Scientist: Our target is a DUF6894 domain-containing protein from Sphingomonadales: MADTYPPRSYYFHVRNGQGLIRDEEGQMVSPDKSIRQIAIEGARSVMAADVLEGFLDLSGQIEVDDDRHATILTVRFDEAIVMK

The starting antibody Fv is: VH: EVKLHQSGAELVNPGASVKISCKAPGYTLKSVFTEWVKQRPGHGLEWIGEILPETGYTNYNEKFKDKATFTADTSSNTAYMQLSSLTSDDSAVYYCAKDDFFYWGQGTTVTVSS VL: DIELTQSPSSMYASLGERVTITCKASQDIGNYLNWFQQKPGKSPKTLIYHASNLADGVPSRFSGSGSGQDYSLIISSLEFEDMGIYYCLQHKSSPLTFGGGTKLELK

Backbone model:
């Protein structure tokens, strides 16, 4: 990839039992990176923090918006992990 | 220079459908929209819509929502646009573009016979 | 829908001349504006992205300026190879829209 075209911004909002927690800053994502994988990792990070506080709410999800504010992907917390 | 490869010219009867392909080179792009654009002689450029192949998200210009259908095959880095119920107004050059229009295909000429 | 009005629709210019093409949006598009050049029989080519950034491999005689609703493409010293049709595109909001184009011909 020889081009220097800038990465596009995406916003990784968290929806859970407390409502919608908006990602106001956003994150620039290079074309060679997976938006889905970033959302999965975000879901896992939220769940890990919740577990440290003594709870886990698998009904939550990451809602990814593009820079035109359209939701282009939703990743549920129960999709981001394997229950064993 | 990265170029997208589109399928060849189509000559079709009114009422038929065509499916145009748009293949990225062997390099895999993941979080990149594929945009579709129509150009008729003397009519500038019209945005048809877009697909994000990784997620399957589609967004159609309302003008084309009953005309165009987008699909993609991420394993082959190929996006597709199907145009249905073709009329003479659909005769045009159709382009695909990626990465905020930084990469363009060579265009696919569709000619709808009378 | 955001309309883009390009001016002029066509023009003649001499080699070495400074050329300015304008693109006016019907509402603020926050610098989400790209400029393209299309030569006969060819695909459009990106010249300027995000209003003022020069794409790789584009000659430095091309520049973009503007903000809000008013944008310009500038060719500081026209070359023969610059003949063609120039388009602006807004990608601030859906549907994405192009300007009507500006045909640039040698005088």
């Amino acid at each position: 990839m020889a081009d220097t075209y800038p990465p596009r911004s995406y916003y990784f909002h968290v929806r859970n039992g407390q409502g919608l927690i908006r990602d106001e800053e956003g994150q620039m994502v290079s074309p060679d990176k997976s938006i889905r994988q970033i959302a999965i990792e975000g879901a896992r990070s939220v769940m890990a923090a919740d577990v440290l506080e003594g709870f886990l709410d698998l009904s939550g999800q990451i809602e990814v918006d593009d820079d035109r504010h359209a939701t282009i992907l939703t990743v549920r917390f129960d999709e981001a992990i394997v229950m064993k | 220079e990265v170029k997208l490869h589109q399928s060849g010219a189509e000559l079709v009867n009114p009422g038929a459908s065509v499916k145009i392909s748009c293949k990225a080179p062997g390099y895999t792009l993941k979080s990149v929209f594929t945009e579709w654009v129509k150009q008729r002689p003397g009519h500038g450029l019209e945005w048809i819509g877009e697909i994000l192949p990784e997620t399957g998200y589609t967004n159609y210009n309302e003008k084309f929502k009953d005309k165009a259908t987008f699909t993609a095959d991420t394993s082959s880095n190929t996006a597709y646009m199907q145009l249905s119920s073709l009329t003479s107004d659909d005769s045009a050059v159709y382009y695909c573009a990626k990465d905020d229009f930084f990469y363009w295909g060579q265009g696919t000429t569709v000619t709808v016979s009378s | 829908d955001i309309e883009l009005t390009q001016s002029p629709s066509s023009m003649y210019a001499s080699l070495g001349e400074r050329v300015t093409i304008t693109c006016k949006a019907s509402q603020d598009i926050g610098n989400y504006l790209n400029w393209f050049q299309q030569k006969p029989g060819k695909s459009p080519k990106t010249l300027i992205y995000h209003a003022s950034n020069l794409a790789d491999g584009v000659p430095s005689r091309f520049s973009g300026s503007g903000s809000g609703q008013d944008y310009s493409l500038i060719i500081s010293s026209l070359e023969f190879e610059d003949m063609g049709i120039y388009y602006c595109l807004q990608h601030k909001s859906s549907p994405l829209t192009f300007g009507g184009g500006t045909k640039l011909e040698l005088k």

Where do they meet?

Colleague: All structures and outcomes here are computational predictions, and nothing is measured in an assay. Numbering is sequential along each chain. CDR-H1 follows the target's S30–S34 loop, while CDR-H2 meets the target's helix residues I35 and R36 and strand residues I72 and L73. CDR-H3 and the light chain face the target's N-terminal stretch, and heavy-chain E50 forms a salt bridge with target R68.

Scientist: What happens with heavy-chain S31N in CDR-H1 and light-chain K92H in CDR-L3?

Colleague: The variant scores below the start. The serine hydrogen-bonds to the target backbone at S30, P31 and K33 and touches I35; asparagine keeps only K33. Neighboring heavy-chain K30 loses its backbone bond to target P31. Light-chain 92 grazes target R68 either way, so I suspect asparagine fits the loop poorly.

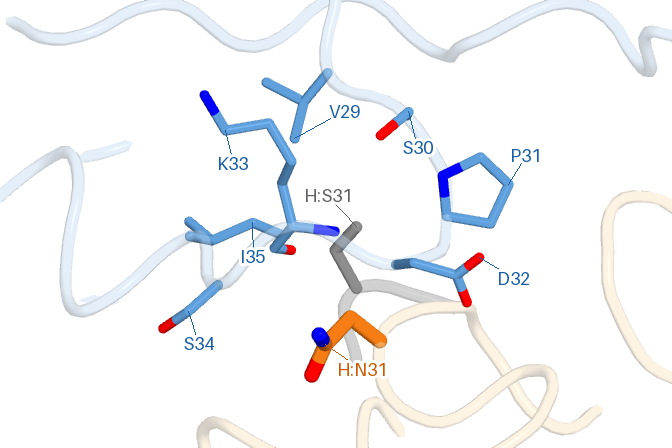
Heavy-chain S31N beside target S30–I35, with the old side chain gray, the new one orange and target residues blue. Only one of the repeated predictions is pictured each time, with dashes for its possible hydrogen bonds; some don't hold up in repeat predictions, and the text doesn't count them.

Scientist: And light-chain Y49Q in the framework, with light-chain H91Y in CDR-L3?

Colleague: The predicted effect is strongly negative. Y49 rests against target P6, whereas glutamine only brushes Y5. Position 91 stays marginal to target R68, and heavy-chain E54 loses contact with target I35. Aromatic rings suit proline's flat face, so losing that pairing may contribute.

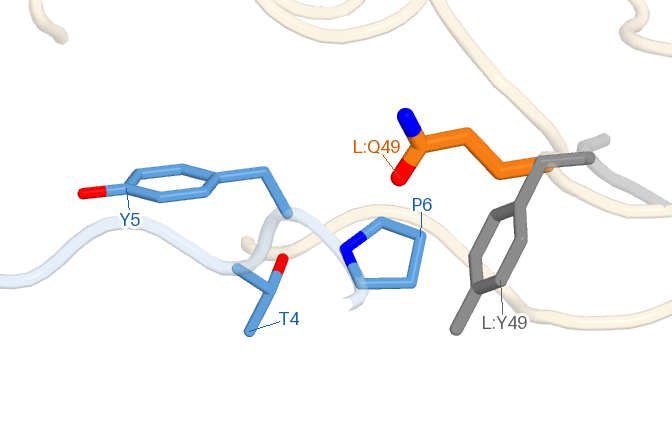
Light-chain Y49Q near target T4, Y5 and P6.

Scientist: What about heavy-chain F33Y in CDR-H1 and F101P in CDR-H3?

Colleague: It scores level with the start, which stays. Tyrosine keeps the phenylalanine's contact with target R8, gives up Y10 and hydrogen-bonds to D66. The proline newly reaches target Y5 and P6, but light-chain Y49 and D56 lose their contacts with that stretch. Gains and losses may cancel.

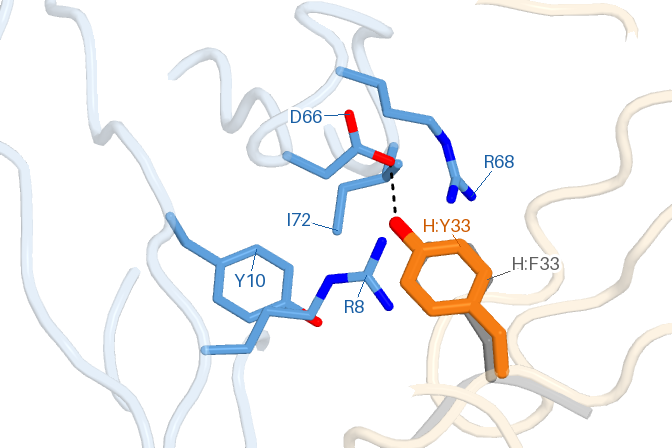
Heavy-chain F33Y with target R8, Y10 and D66.

Scientist: How does heavy-chain D100T, in CDR-H3, fare alone?

Colleague: Its predicted effect is positive, making it the current lead. Aspartate's salt bridge with target R8 gives way to threonine lying against target Y5. Exposed salt bridges can be worth little, since water competes for both charges, so a neutral residue beside the ring may serve better.

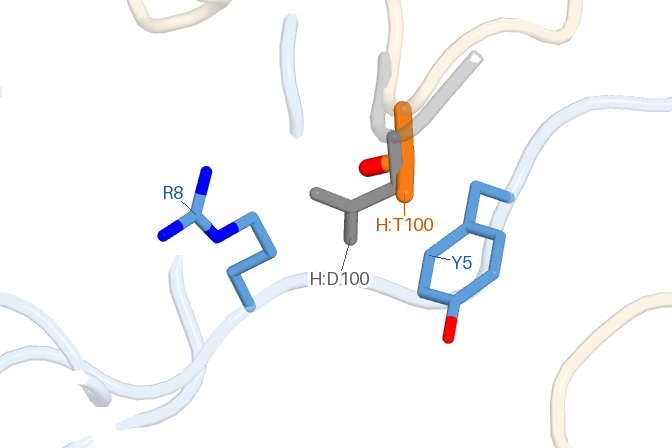
Heavy-chain D100T with target Y5 and R8.

Scientist: Suppose we add heavy-chain S31A, and L52F in CDR-H2?

Colleague: That scores above the current lead, and both substitutions carry forward. Alanine lacks serine's hydroxyl, but its backbone bonds to target Y10, P31 and K33, and it nestles against P31 and I35. Leucine touches target I72, while the larger phenylalanine spans Y10, I35 and I72. The pair plausibly fills this hydrophobic patch better, though their shares are unclear.

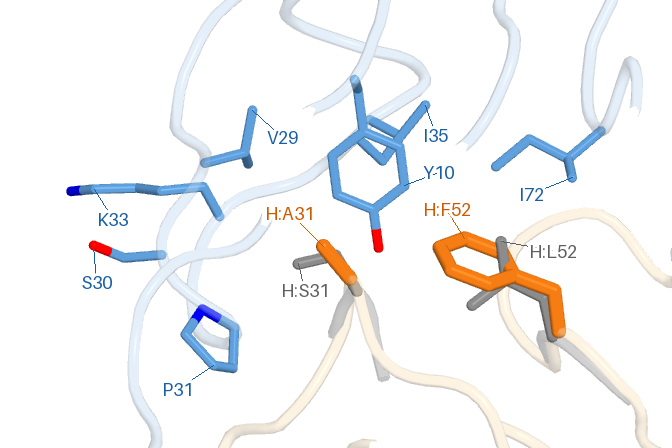
Heavy-chain S31A and L52F among target Y10, P31, K33, I35 and I72.

Scientist: Does light-chain S93I in CDR-L3 change anything?

Colleague: The predicted effect is neutral, so it isn't kept. Both side chains merely skim target R68, probably leaving the added hydrophobic surface little to cover.

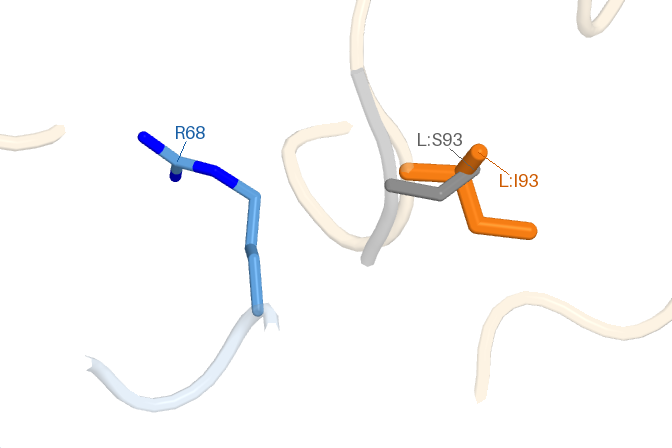
Light-chain S93I near target R68.

Scientist: And heavy-chain T55L with Y57N, both in CDR-H2?

Colleague: This falls far below the current lead, and the model cannot place the antibody reliably. In the lead, T55 hydrogen-bonds to the backbone of target I72 and touches L73, while Y57 covers T71 and I72. Leucine has no hydroxyl and asparagine no ring, so either could weaken the hold on this strand.

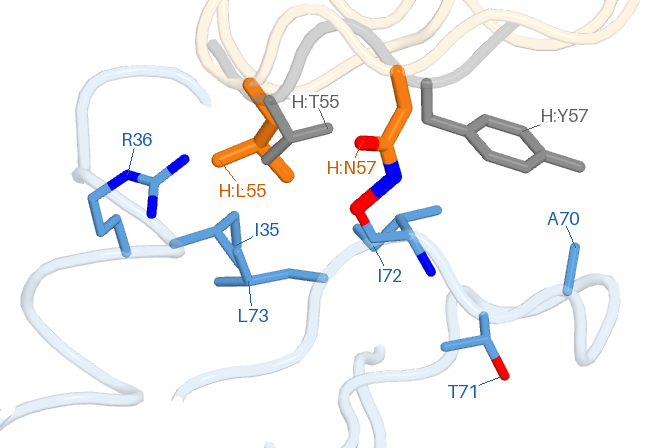
Heavy-chain T55L and Y57N near target T71, I72 and L73.

Scientist: What of heavy-chain F33L with light-chain L96N in CDR-L3?

Colleague: The predicted effect is sharply negative, with no trustworthy arrangement of the complex. In the lead, F33 lies against target D66 and L96 against R68. Removing a ring and making the leucine site polar may undermine support for that loop, but the two can't be separated.

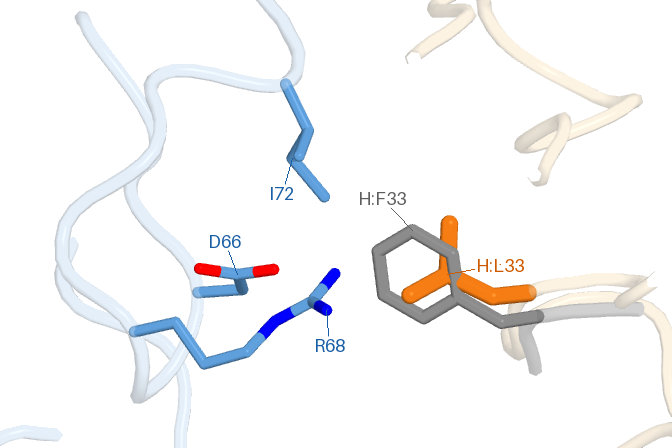
Heavy-chain F33L near target D66, R68 and I72.

Scientist: And heavy-chain Y57K by itself?

Colleague: It scores far below the current lead, and the docking is too uncertain to read new contacts. This time the loss belongs to position 57. A flexible, charged lysine presumably cannot replace the broad ring over target T71 and I72.

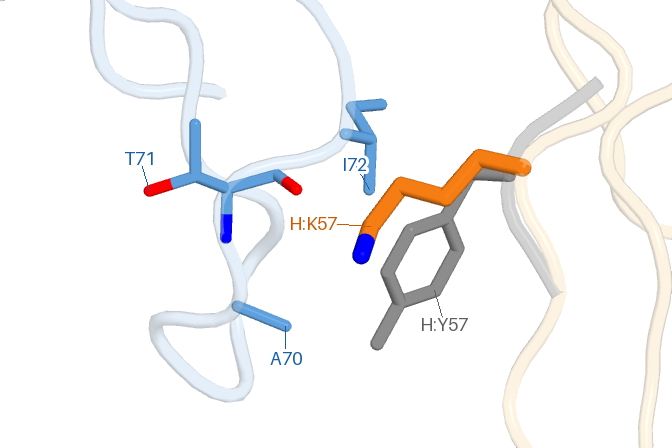
Heavy-chain Y57K, laid onto the earlier design's pose, beside target A70, T71 and I72.

Scientist: How about heavy-chain L29I in CDR-H1 with light-chain L96P?

Colleague: A large negative effect is predicted. Isoleucine loses the leucine's faint contact with target P31, and proline loses the contact with R68. Heavy-chain F33 also leaves target D66, and E54 leaves I35 and R36. Despite new contacts at target A70 and Y5, the interface seems to loosen.

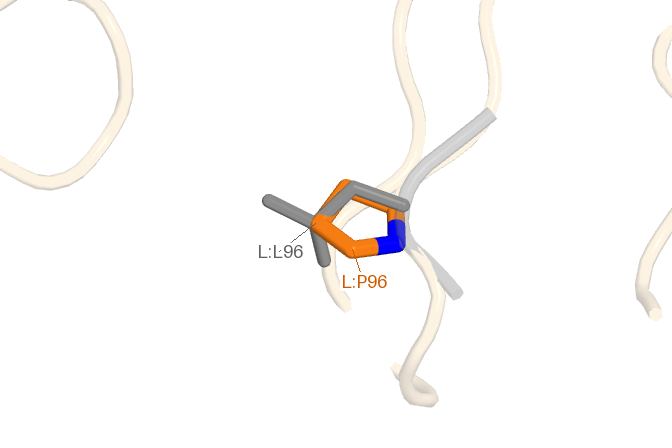
Light-chain L96P, with the old binder laid onto the new pose and no target residue close enough to draw.

Scientist: What follows from heavy-chain A31N and light-chain Y32A in CDR-L1?

Colleague: The variant lands far below the current lead. Asparagine still engages target P31 but loses alanine's contacts with Y10, K33 and I35, and heavy-chain K30 comes away from the loop. The light-chain substitution removes only a glancing contact with target D67. As with S31N, crowding at 31 is a plausible cause.

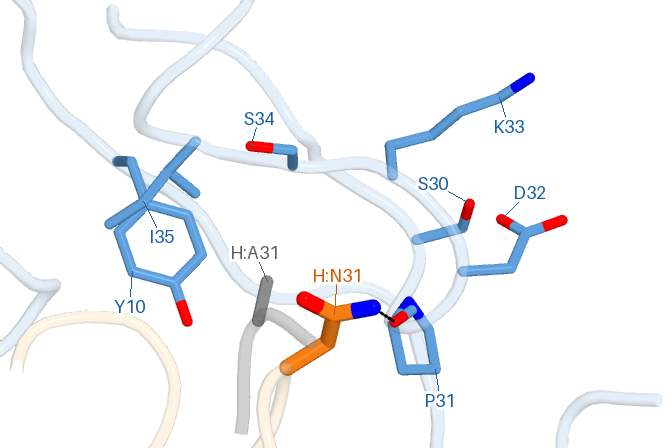
Heavy-chain A31N with target Y10 and S30–I35.

Scientist: And heavy-chain F52L with F102A in CDR-H3?

Colleague: Here the predicted effect is heavily negative. Leucine retains target I35 and I72 but misses Y10. Alanine touches target Y5, giving up phenylalanine's contacts with D3 and T4. Both substitutions shrink hydrophobic side chains, and new light-chain contacts at target T4 and Y5 apparently don't compensate.

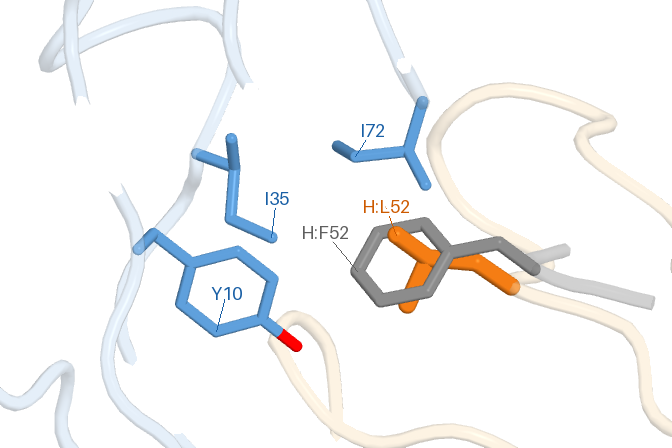
Heavy-chain F52L with target Y10, I35 and I72.

Scientist: What about heavy-chain L29I with A31S?

Colleague: It scores below the current lead. Position 29 remains at the fringe of target P31. Serine hydrogen-bonds to target Y10, P31, K33 and I35, but lacks alanine's nonpolar contact with P31 and I35. A snug methyl may be worth more here than a hydroxyl, although the isoleucine could also be responsible.

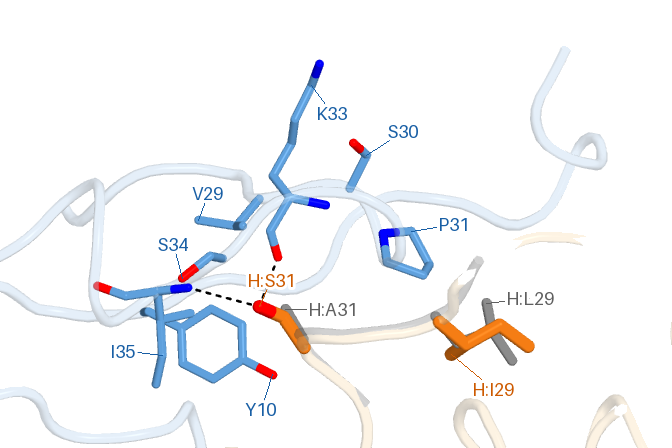
Heavy-chain A31S and L29I with target Y10, P31, K33 and I35.

Scientist: And heavy-chain L29M with F33Y?

Colleague: The predicted effect is positive, and this becomes the current lead. Flexible methionine settles against target P31, which leucine hardly reaches. Tyrosine turns simple contact with target D66 into a hydrogen bond. Heavy-chain D99 and T100 also gain hydrogen bonds, to the target's Y5 backbone and R8 respectively. A hydroxyl suits a carboxylate, but F33Y with F101P was neutral, so the credit stays with the pair.

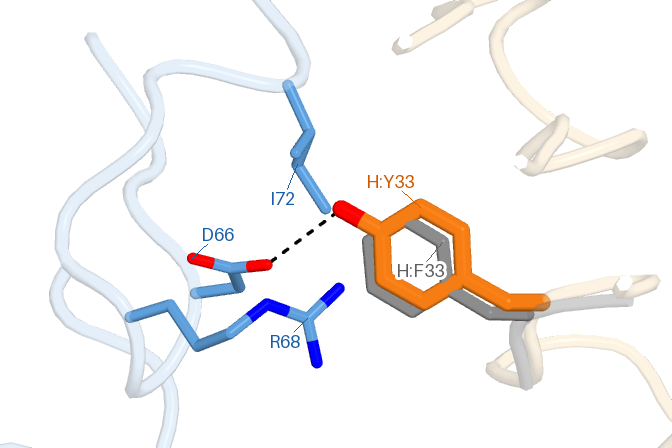
Heavy-chain F33Y with target D66, R68 and I72.

Scientist: What does heavy-chain F102L do with light-chain D56S in CDR-L2?

Colleague: It scores about even with the current lead, which stands. Leucine preserves the contacts with target D3, T4 and Y5. Serine keeps the backbone bond to target D3, shedding both a like-charge encounter and some close contact, while light-chain H50 gains a hydrogen bond to target Y5. These changes may balance.

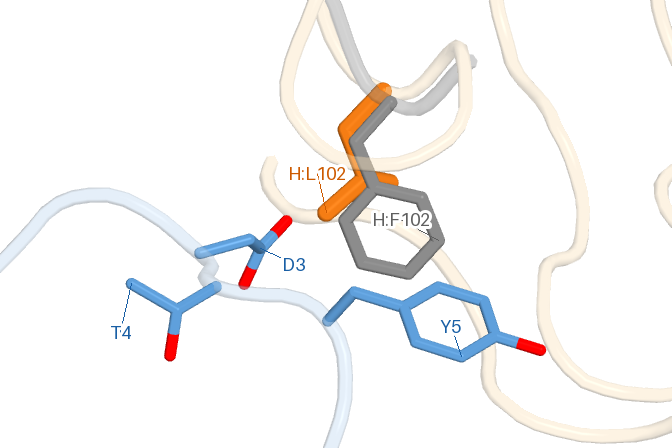
Heavy-chain F102L with target D3, T4 and Y5.

Scientist: Which design comes out best overall?

Colleague: The one with heavy-chain L29M, S31A, F33Y, L52F and D100T. It scores far above the start, and its modelled interface is confident: VH: EVKLHQSGAELVNPGASVKISCKAPGYTMKAVYTEWVKQRPGHGLEWIGEIFPETGYTNYNEKFKDKATFTADTSSNTAYMQLSSLTSDDSAVYYCAKDTFFYWGQGTTVTVSS VL: DIELTQSPSSMYASLGERVTITCKASQDIGNYLNWFQQKPGKSPKTLIYHASNLADGVPSRFSGSGSGQDYSLIISSLEFEDMGIYYCLQHKSSPLTFGGGTKLELK

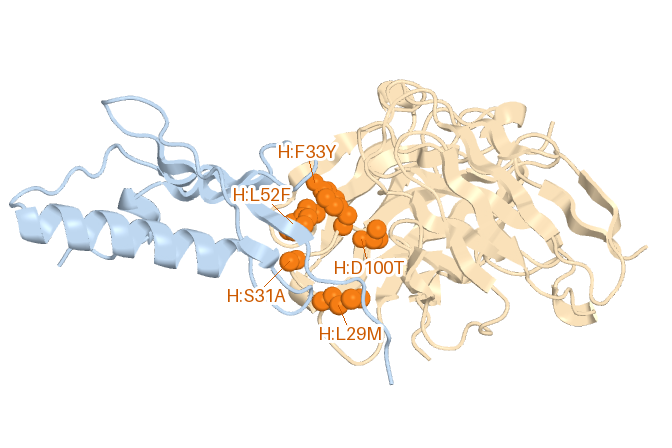
The final complex, with the target pale blue, the binder pale orange and side chains that differ from the start as orange spheres.

Scientist: So what does this target want from a binder?

Colleague: The predictions favor a close fit around target Y10, P31, I35 and I72. On the heavy chain, that means methionine at 29, a small alanine at 31 and aromatic rings at 52 and 57, with E54 and T55 hydrogen-bonding to the target backbone. Heavy-chain Y33 offers a hydroxyl to target D66, while heavy-chain E50 and light-chain L96 flank R68. Along the target's N-terminal stretch, they favor neutral threonine at heavy-chain 100, a sizeable hydrophobic residue at heavy-chain 102 and light-chain Y49 against P6.

The clearest thing to avoid is lysine in place of heavy-chain Y57. On evidence from paired substitutions, the predictions also disfavor asparagine at heavy-chain 31, isoleucine at heavy-chain 29, loss of the ring at heavy-chain 33 or light-chain 49, and asparagine or proline at light-chain 96.